Reading a minibinder interface on a bacterial EVE domain-containing protein, one replacement at a time

The surface covered here is mostly loop, with a short stretch of helix at one edge. It is rich in aromatic rings, carries both acidic and basic side chains, and exposes backbone that can still form hydrogen bonds. A binder therefore has to offer greasy, charged and polar groups, each in the right place. The target is an EVE domain-containing protein from bacteria, and the binder is a minibinder of 75 residues. Every structure described here, and every gain, loss or tie, is a computed estimate; nothing has been measured.

Target sequence: MPKRAVKLWLMKSEPDVYSIDDLKRDGSQSWDGVRNYQARNHMRDMAVGDLAIFYHSSAKPPGAAGVCRVCRKAYPDHTQFDGNSEYYDPKASKESPRWWMVDVEFVEKFPDLVSLQAMKDDPKLEGMRVTQKGSRLSIQPVEKPHFKRVLQLAKGKTKLP
Starting binder sequence: GKNYRKLRIESTVNLEGVDEPIVFVFEFELDGDLPEEELYNEMFELMRKPYRAVKKFFEERGLPIKEQKNTYTLE

Predicted starting complex, target first:
């Protein structure tokens, strides 16, 4: 069987809800609350060892804050069954779950956040999905050259396989 | 004419110490020509705003929420 290459991602989190500092404190965390079909499908394609840019969305400024690593493959997101959750889905059932989550672990916090504007201004990041207009997709694949460039801008220390 | 789908969201709140639920109703029109997946993506995006707004309304006034549940109808 051919070995699956490590895939690279970008995962958006609101820092007022859960920041890179929170992940550093906790070591690892489940990534619940994804309710977009395309984002959910991306999470189901993740494998243990995949790397992700931890991206602060809805922030001042928004931007790449650090790196995390997938440490548990996709499993049903329990919040879909909890009537008191903002992520409740009354059409979901434990027999046929609609929503999935992964667990991620902390890898690094960048010395300085790489702002969305800095990413848009960088010609080596042309075509990177997070810099494109209108996209609100919270889980996105990232091409290796783009991930490397973000690490360079951030003075990040993570080694890509 | 245009083809619309009506989304009705009910956010039902039970406050601590109050037996009667309070129901907030929000209605939106969605593009009826959207594929089913895109329609649901838009719906879930919309559902969070009423939930968060209602929760914030009571929290800002110091009224503890016992339970809050959103349900929806899409016509």
């Amino acid at each position: 069987m051919p070995k699956r290459a490590v895939k690279l991602w970008l995962m958006k989190s609101e820092p007022d809800v859960y920041s890179i500092d929170d992940l550093k404190r906790d070591g690892s965390q489940s990534w619940d609350g994804v309710r977009n079909y395309q984002a959910r499908n991306h999470m189901r394609d993740m494998a243990v060892g995949d790397l992700a840019i931890f991206y602060h969305s809805s922030a001042k400024p928004p931007g790449a804050a650090g790196v995390c690593r997938v440490c548990r493959k996709a499993y049903p997101d329990h919040t879909q069954f909890d009537g008191n959750s903002e992520y409740y889905d009354p059409k979901a059932s434990k027999e046929s779950p609609r929503w999935w989550m992964v667990d991620v672990e902390f890898v690094e916090k960048f010395p300085d956040l790489v702002s969305l504007q800095a990413m848009k201004d960088d010609p080596k990041l042309e075509g990177m999905r997070v810099t494109q207009k209108g996209s609100r997709l919270s889980i996105q694949p990232v091409e290796k050259p783009h991930f490397k460039r973000v690490l360079q801008l951030a003075k990040g220390k993570t080694k890509l396989p | 004419g245009k083809n619309y789908r009506k989304l009705r969201i009910e956010s039902t709140v039970n406050l601590e110490g109050v037996d009667e639920p309070i129901v907030f109703v929000f209605e939106f029109e969605l593009d009826g020509d959207l594929p089913e997946e895109e329609l649901y993506n838009e719906m879930f995006e919309l559902m969070r705003k009423p939930y968060r707004a209602v929760k914030k309304f009571f929290e800002e006034r110091g009224l503890p929420i016992k339970e809050q549940k959103n349900t929806y109808t899409l016509e």

The binder meets the target with two elements, its helix 1 and its strand 3. In the starting model, helix 1 runs from E37 and Y40, near the target's Y37 and K91, past N41, which bonds to the target's Y37 backbone and Q38. Next come F44, against the target's R35, D89 and W99, and E45, paired with R136. Further along, R48 lies on the target's Y87, Y51 reaches N84, S85 and E86, and R52 pairs with E14 and E86. Strand 3 adds E67, Q68, K69 and Y72, which cover the target's N84, G83, Y88, P90 and K91. This design is the first parent.

The first round makes one replacement, R52D. With R52D in place, the binder plausibly binds the target far worse than the parent, which is kept. R52, on helix 1, forms salt bridges with the target's E14 and E86. Aspartate reverses the charge and sits close to E86, so the likely reason is that attraction becomes repulsion.

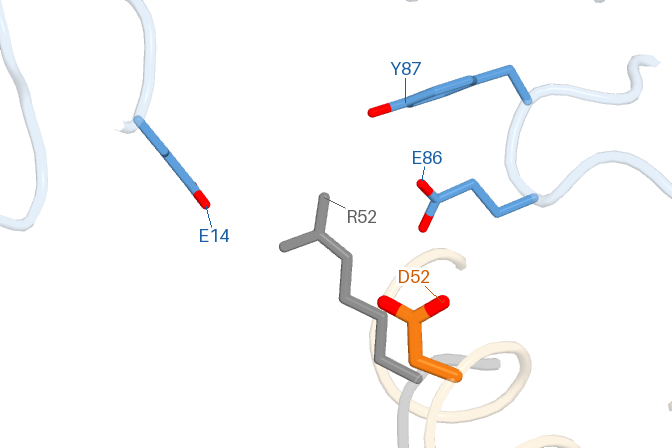
Close-up of R52D, with the old side chain in gray, the new one in orange and the target's E14, E86 and Y87 in blue. In every panel, a dashed line is a polar contact in that particular model; some don't hold up in repeat predictions, and the text doesn't count them.

The second round replaces the neighboring helix residue, Y51T. Given Y51T, the variant is expected to fall far short of the parent in binding the target, and the parent stays. Y51 bonds to the backbone of the target's N84 and lies against S85 and E86. Threonine keeps no lasting contact with the target, probably because it is too small to replace the tyrosine ring.

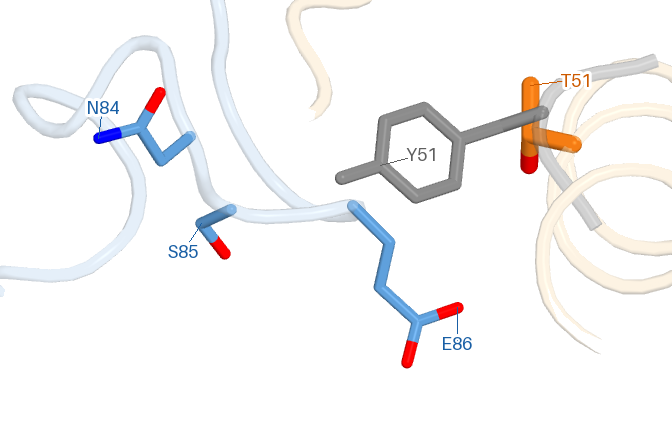
Close-up of Y51T with the target's N84, S85 and E86.

The third round moves to strand 3 and pairs E67S with K69M. With E67S and K69M, the binder likely ranks above the parent, and the double variant becomes the new parent. S67 touches the target's N84 only lightly, where E67 had a fuller contact. M69 keeps the lysine's place against the target's G83 and Y88. An uncharged, flexible side chain may suit the Y88 ring better than lysine, but the two replacements were not separated, so neither can claim the gain.

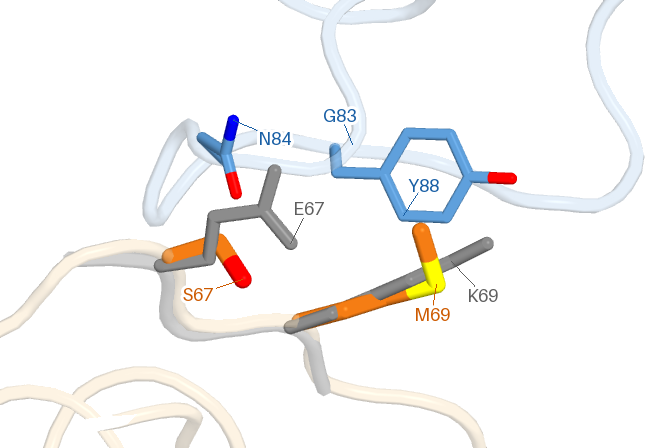
Close-up of K69M and E67S with the target's G83, N84 and Y88.

The next round returns to helix 1 with N41Q and R48T. With both in place, the binder plausibly binds the target far worse, and the parent is unchanged. N41 touches the target's N36 and bonds to the backbone of Y37 and to Q38. The longer glutamine bonds to the backbone of R35 instead, so similar chemistry ends up in a different place. T48 has only a slight contact with E86, and on strand 3 the M69 contact with Y88 and the Y72 contact with K91 both disappear. The shift at position 41 is a plausible cause, though the pair does not prove it.

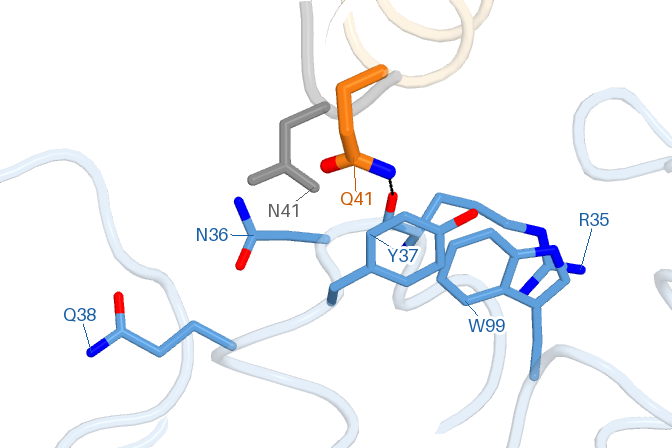
Close-up of N41Q with the target's R35, N36, Y37, Q38 and W99.

Position 51 comes up again with Y51A alone. Given Y51A, the variant is expected to fall short of the parent, which is retained. Alanine has no lasting contact with the target, so the N84 backbone bond and the cover over S85 and E86 are gone. Y72 gains a hydrogen bond to the target's D89, but that apparently does not make up for the lost tyrosine.

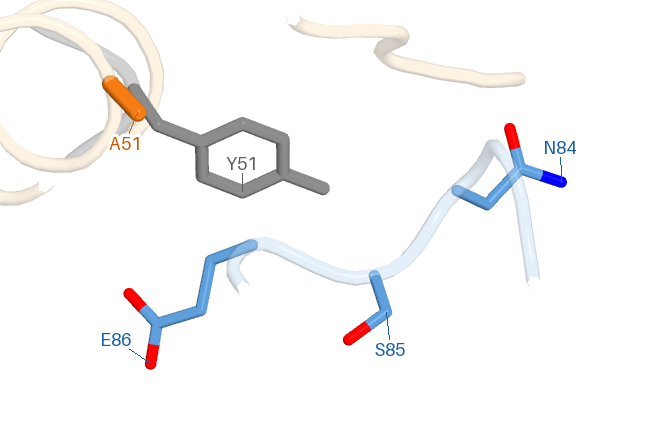
Close-up of Y51A with the target's N84, S85 and E86.

The following round combines F44R on helix 1 with M69Y on strand 3. With F44R and M69Y, the binder likely ranks far below the parent, so neither is carried forward. F44 lies against the target's R35, D89 and W99, and M69 against G83 and Y88. Neither new side chain can be placed reliably in the model, so the contacts say little. One likely factor is that arginine at 44 puts a positive charge near the target's R35 where a greasy ring had been.

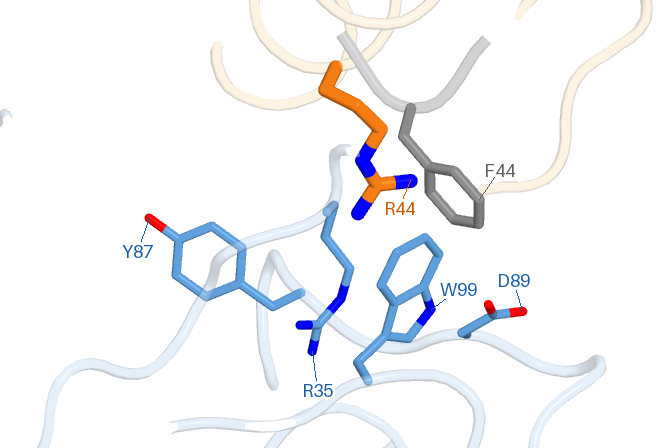
Close-up of F44R with the target's R35, Y87, D89 and W99.

Y40E is the only replacement in the next round. With Y40E in place, the binder plausibly binds the target better, and it becomes the parent. Y40, on helix 1, had a hydrogen bond to the target's K91. Glutamate gives that up, bonds to the target's Y37 and forms a salt bridge with R98. Meeting a basic side chain with an acidic one is the probable advantage.

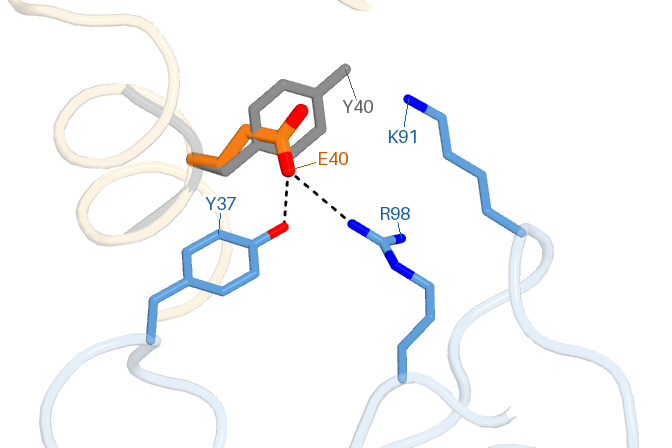
Close-up of Y40E with the target's Y37, K91 and R98.

One turn of attention along the helix, N41Y is made alone. Given N41Y, the variant is expected to fall far short of the parent, which stays in place. The tyrosine still touches the target's N36 and reaches R136, but the hydrogen bond to the Y37 backbone is lost. The likely problem is that a bulky ring takes the place of a small polar group that fits there.

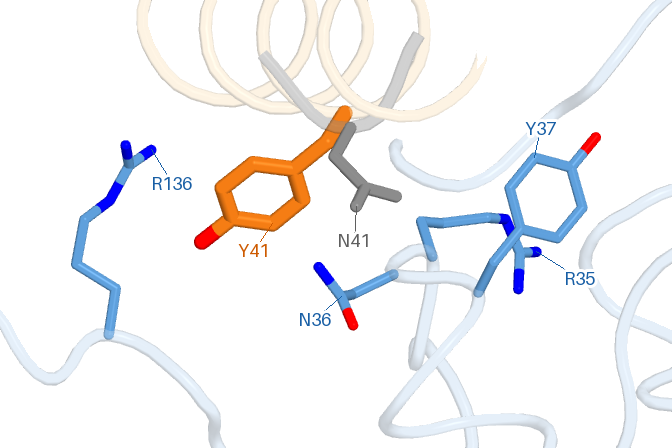
Close-up of N41Y with the target's R35, N36, Y37 and R136.

Next, F44Y is paired with Y51Q. With F44Y and Y51Q, the binder likely ranks far below the parent, and both are dropped. Y44 keeps the phenylalanine's contacts with the target's R35, D89 and W99 and adds hydrogen bonds to D89 and R98, so its own contacts do not explain the loss. Q51 bonds to the backbone of E86 rather than N84 and no longer covers S85, and the backbone bond from Q68 to N84 also goes. The missing ring at 51 is the more likely culprit, but the pairing leaves that open.

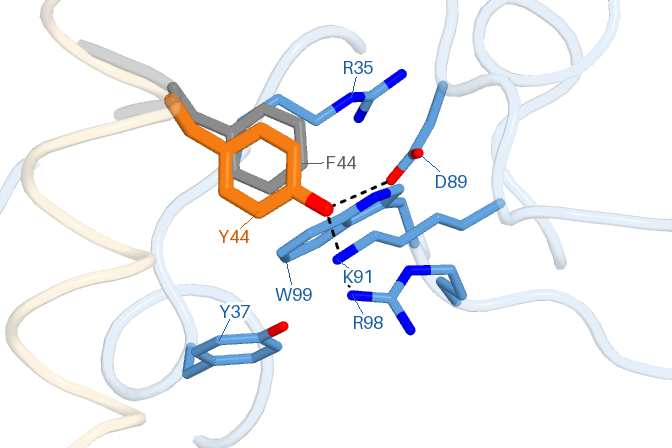
Close-up of F44Y with the target's R35, Y37, D89, K91, R98 and W99.

E45K is then made alone. With E45K in place, the binder plausibly binds the target about as well as the parent, and the parent is kept. By this stage E45 has only a marginal contact with the target's R136. Lysine brings a like charge near that arginine, yet little changes, perhaps because the position contributes little to begin with.

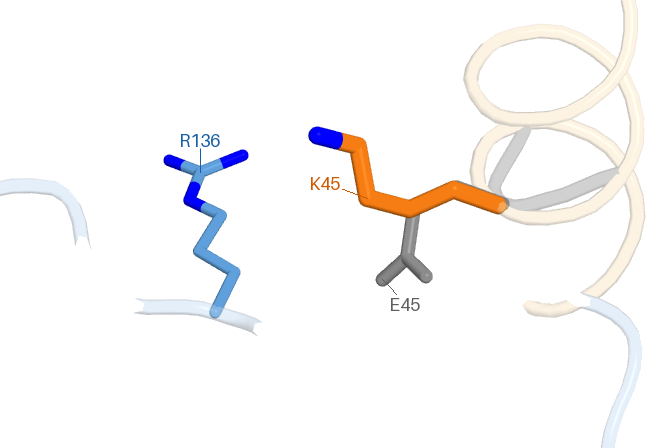
Close-up of E45K with the target's R136.

Three replacements arrive together in the next round: E37V, E40D and Y72P. Given this set, the variant is expected to fall far short of the parent, which is unchanged. V37 still touches the target's Y37. D40 keeps its bond to Y37 but loses the salt bridge with R98, probably because aspartate is shorter than glutamate. P72 holds on to P90 but loses K91, and R52 loses a hydrogen bond to Y87. The blame cannot be divided among the three.

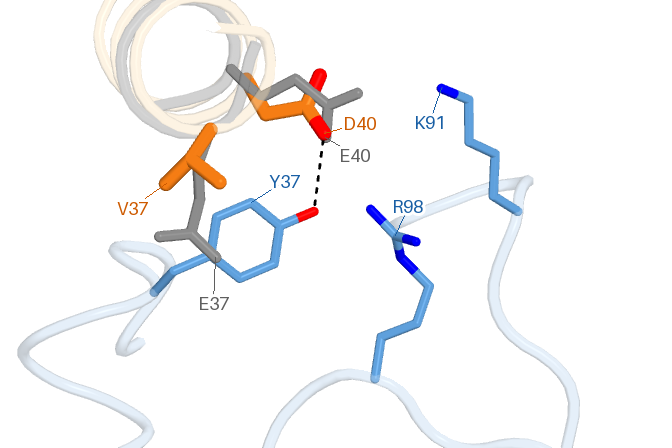
Close-up of E40D and E37V with the target's Y37, K91 and R98.

Y51R follows on its own. With Y51R, the binder likely ranks below the parent, and tyrosine stays. Arginine keeps the bond to the N84 backbone and the contact with E86, but S85 is no longer covered, and R52 loses its bond to the target's Y87. Positive charge near E86 sounds attractive, but it apparently does not replace the aromatic ring.

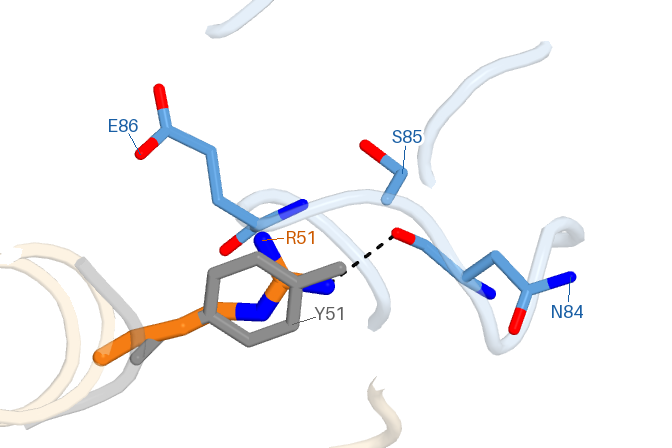
Close-up of Y51R with the target's N84, S85 and E86.

The next pair is N41F with Y51W. With both in place, the binder plausibly binds the target far worse, and neither is kept. F41 touches the target's N36 and R136 but cannot make the asparagine's bond to the Y37 backbone. W51 still covers S85 and E86 but loses the N84 backbone bond. Each swap trades a polar contact for bulk, which is a plausible reason for the loss, though their shares are unknown.

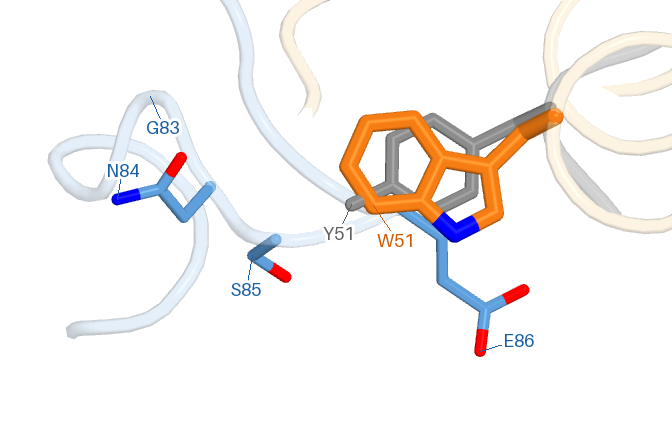
Close-up of Y51W with the target's G83, N84, S85 and E86.

Another triple follows: E37M, R48P and Y51R. Given these, the variant is expected to fall short of the parent, which remains. M37 keeps its contact with the target's Y37, and R51 keeps the N84 backbone bond and touches N84, S85 and E86. P48, however, loses Y87, and R52 loses both its salt bridge with E14 and its bond to Y87. A new bond from E38 to the target's Q38 does not compensate. The weakened R52 contacts may be the main cost, but the source is unresolved.

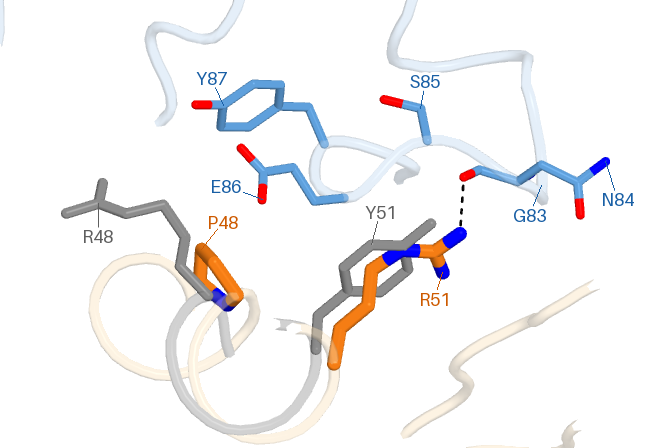
Close-up of Y51R and R48P with the target's G83, N84, S85, E86 and Y87.

E37W, E45Q and Y51H are then combined. With this trio, the binder likely ranks below the parent, and none is adopted. W37 touches the target's Y37 and adds Q38, while Q45 stays at the margin of R136. H51 keeps only E86, losing the N84 backbone bond and S85. The smaller ring at 51 is the likeliest weak point, though not an isolated one.

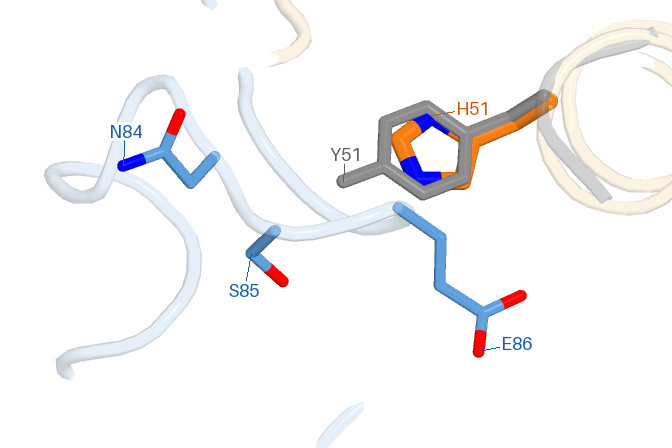
Close-up of Y51H with the target's N84, S85 and E86.

The next round brings E37Q, R48I and N70Q. With all three in place, the binder plausibly binds the target better, and the set is carried forward. Q37 keeps its contact with the target's Y37, I48 stays on Y87, and Q70, on strand 3, lies only at the edge of G83 and Y88. A greasy isoleucine may suit the Y87 ring better than arginine does, but the contacts barely change and the three were not tested apart.

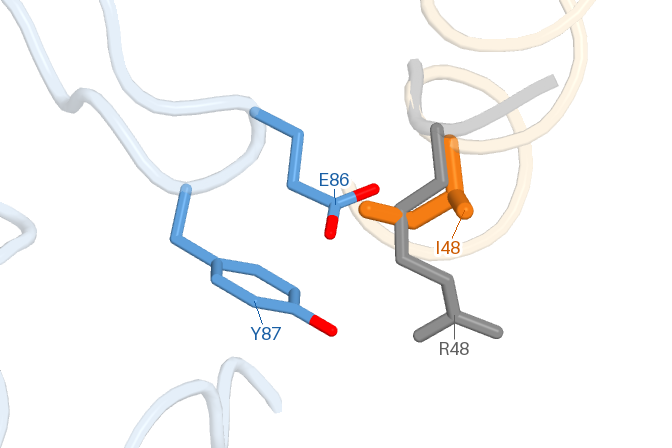
Close-up of R48I with the target's E86 and Y87.

That variant is the overall best of the run, and it is predicted to bind far better than the starting design. It carries E37Q, Y40E, R48I, E67S, K69M and N70Q.

Final binder sequence: GKNYRKLRIESTVNLEGVDEPIVFVFEFELDGDLPEQELENEMFELMIKPYRAVKKFFEERGLPIKSQMQTYTLE

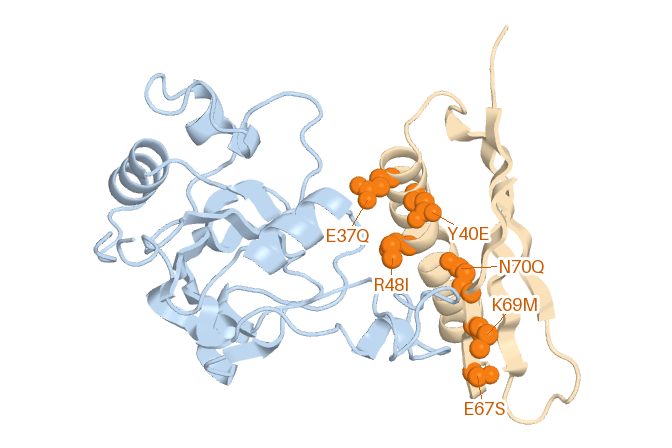
The whole final complex, with the target in pale blue, the binder in pale orange and the side chains that differ from the start as orange spheres.

Taken together, the predictions favor a binder whose helix 1 carries most of the interface. Position 51 wants tyrosine: every substitute, alone or in company, is predicted to do worse, and none clearly matches its mix of aromatic cover and backbone bonding. Position 52 wants a positive charge to face the target's E14 and E86, and an acid there is best avoided. Position 41 wants asparagine, since glutamine, tyrosine and phenylalanine all lose its bond to the Y37 backbone, although only tyrosine was tried alone.

Position 40 favors glutamate, which is long enough to pair with R98; aspartate loses that pairing, but was seen only in a mixed set. Position 44 appears to want phenylalanine against R35, D89 and W99, with the caution that both alternatives came with a second replacement. At 48, isoleucine on Y87 is part of the best design, while threonine and proline, which lose that contact, appear only in weaker combinations. Position 45 seems tolerant.

On strand 3, methionine at 69 suits G83 and Y88 in the best design, and Y72 is worth keeping over P90 and K91, though neither was tested alone. The general caution is to avoid acids beside E86, and not to assume that added bulk or an extra hydrogen bond makes up for a well-placed contact that is lost.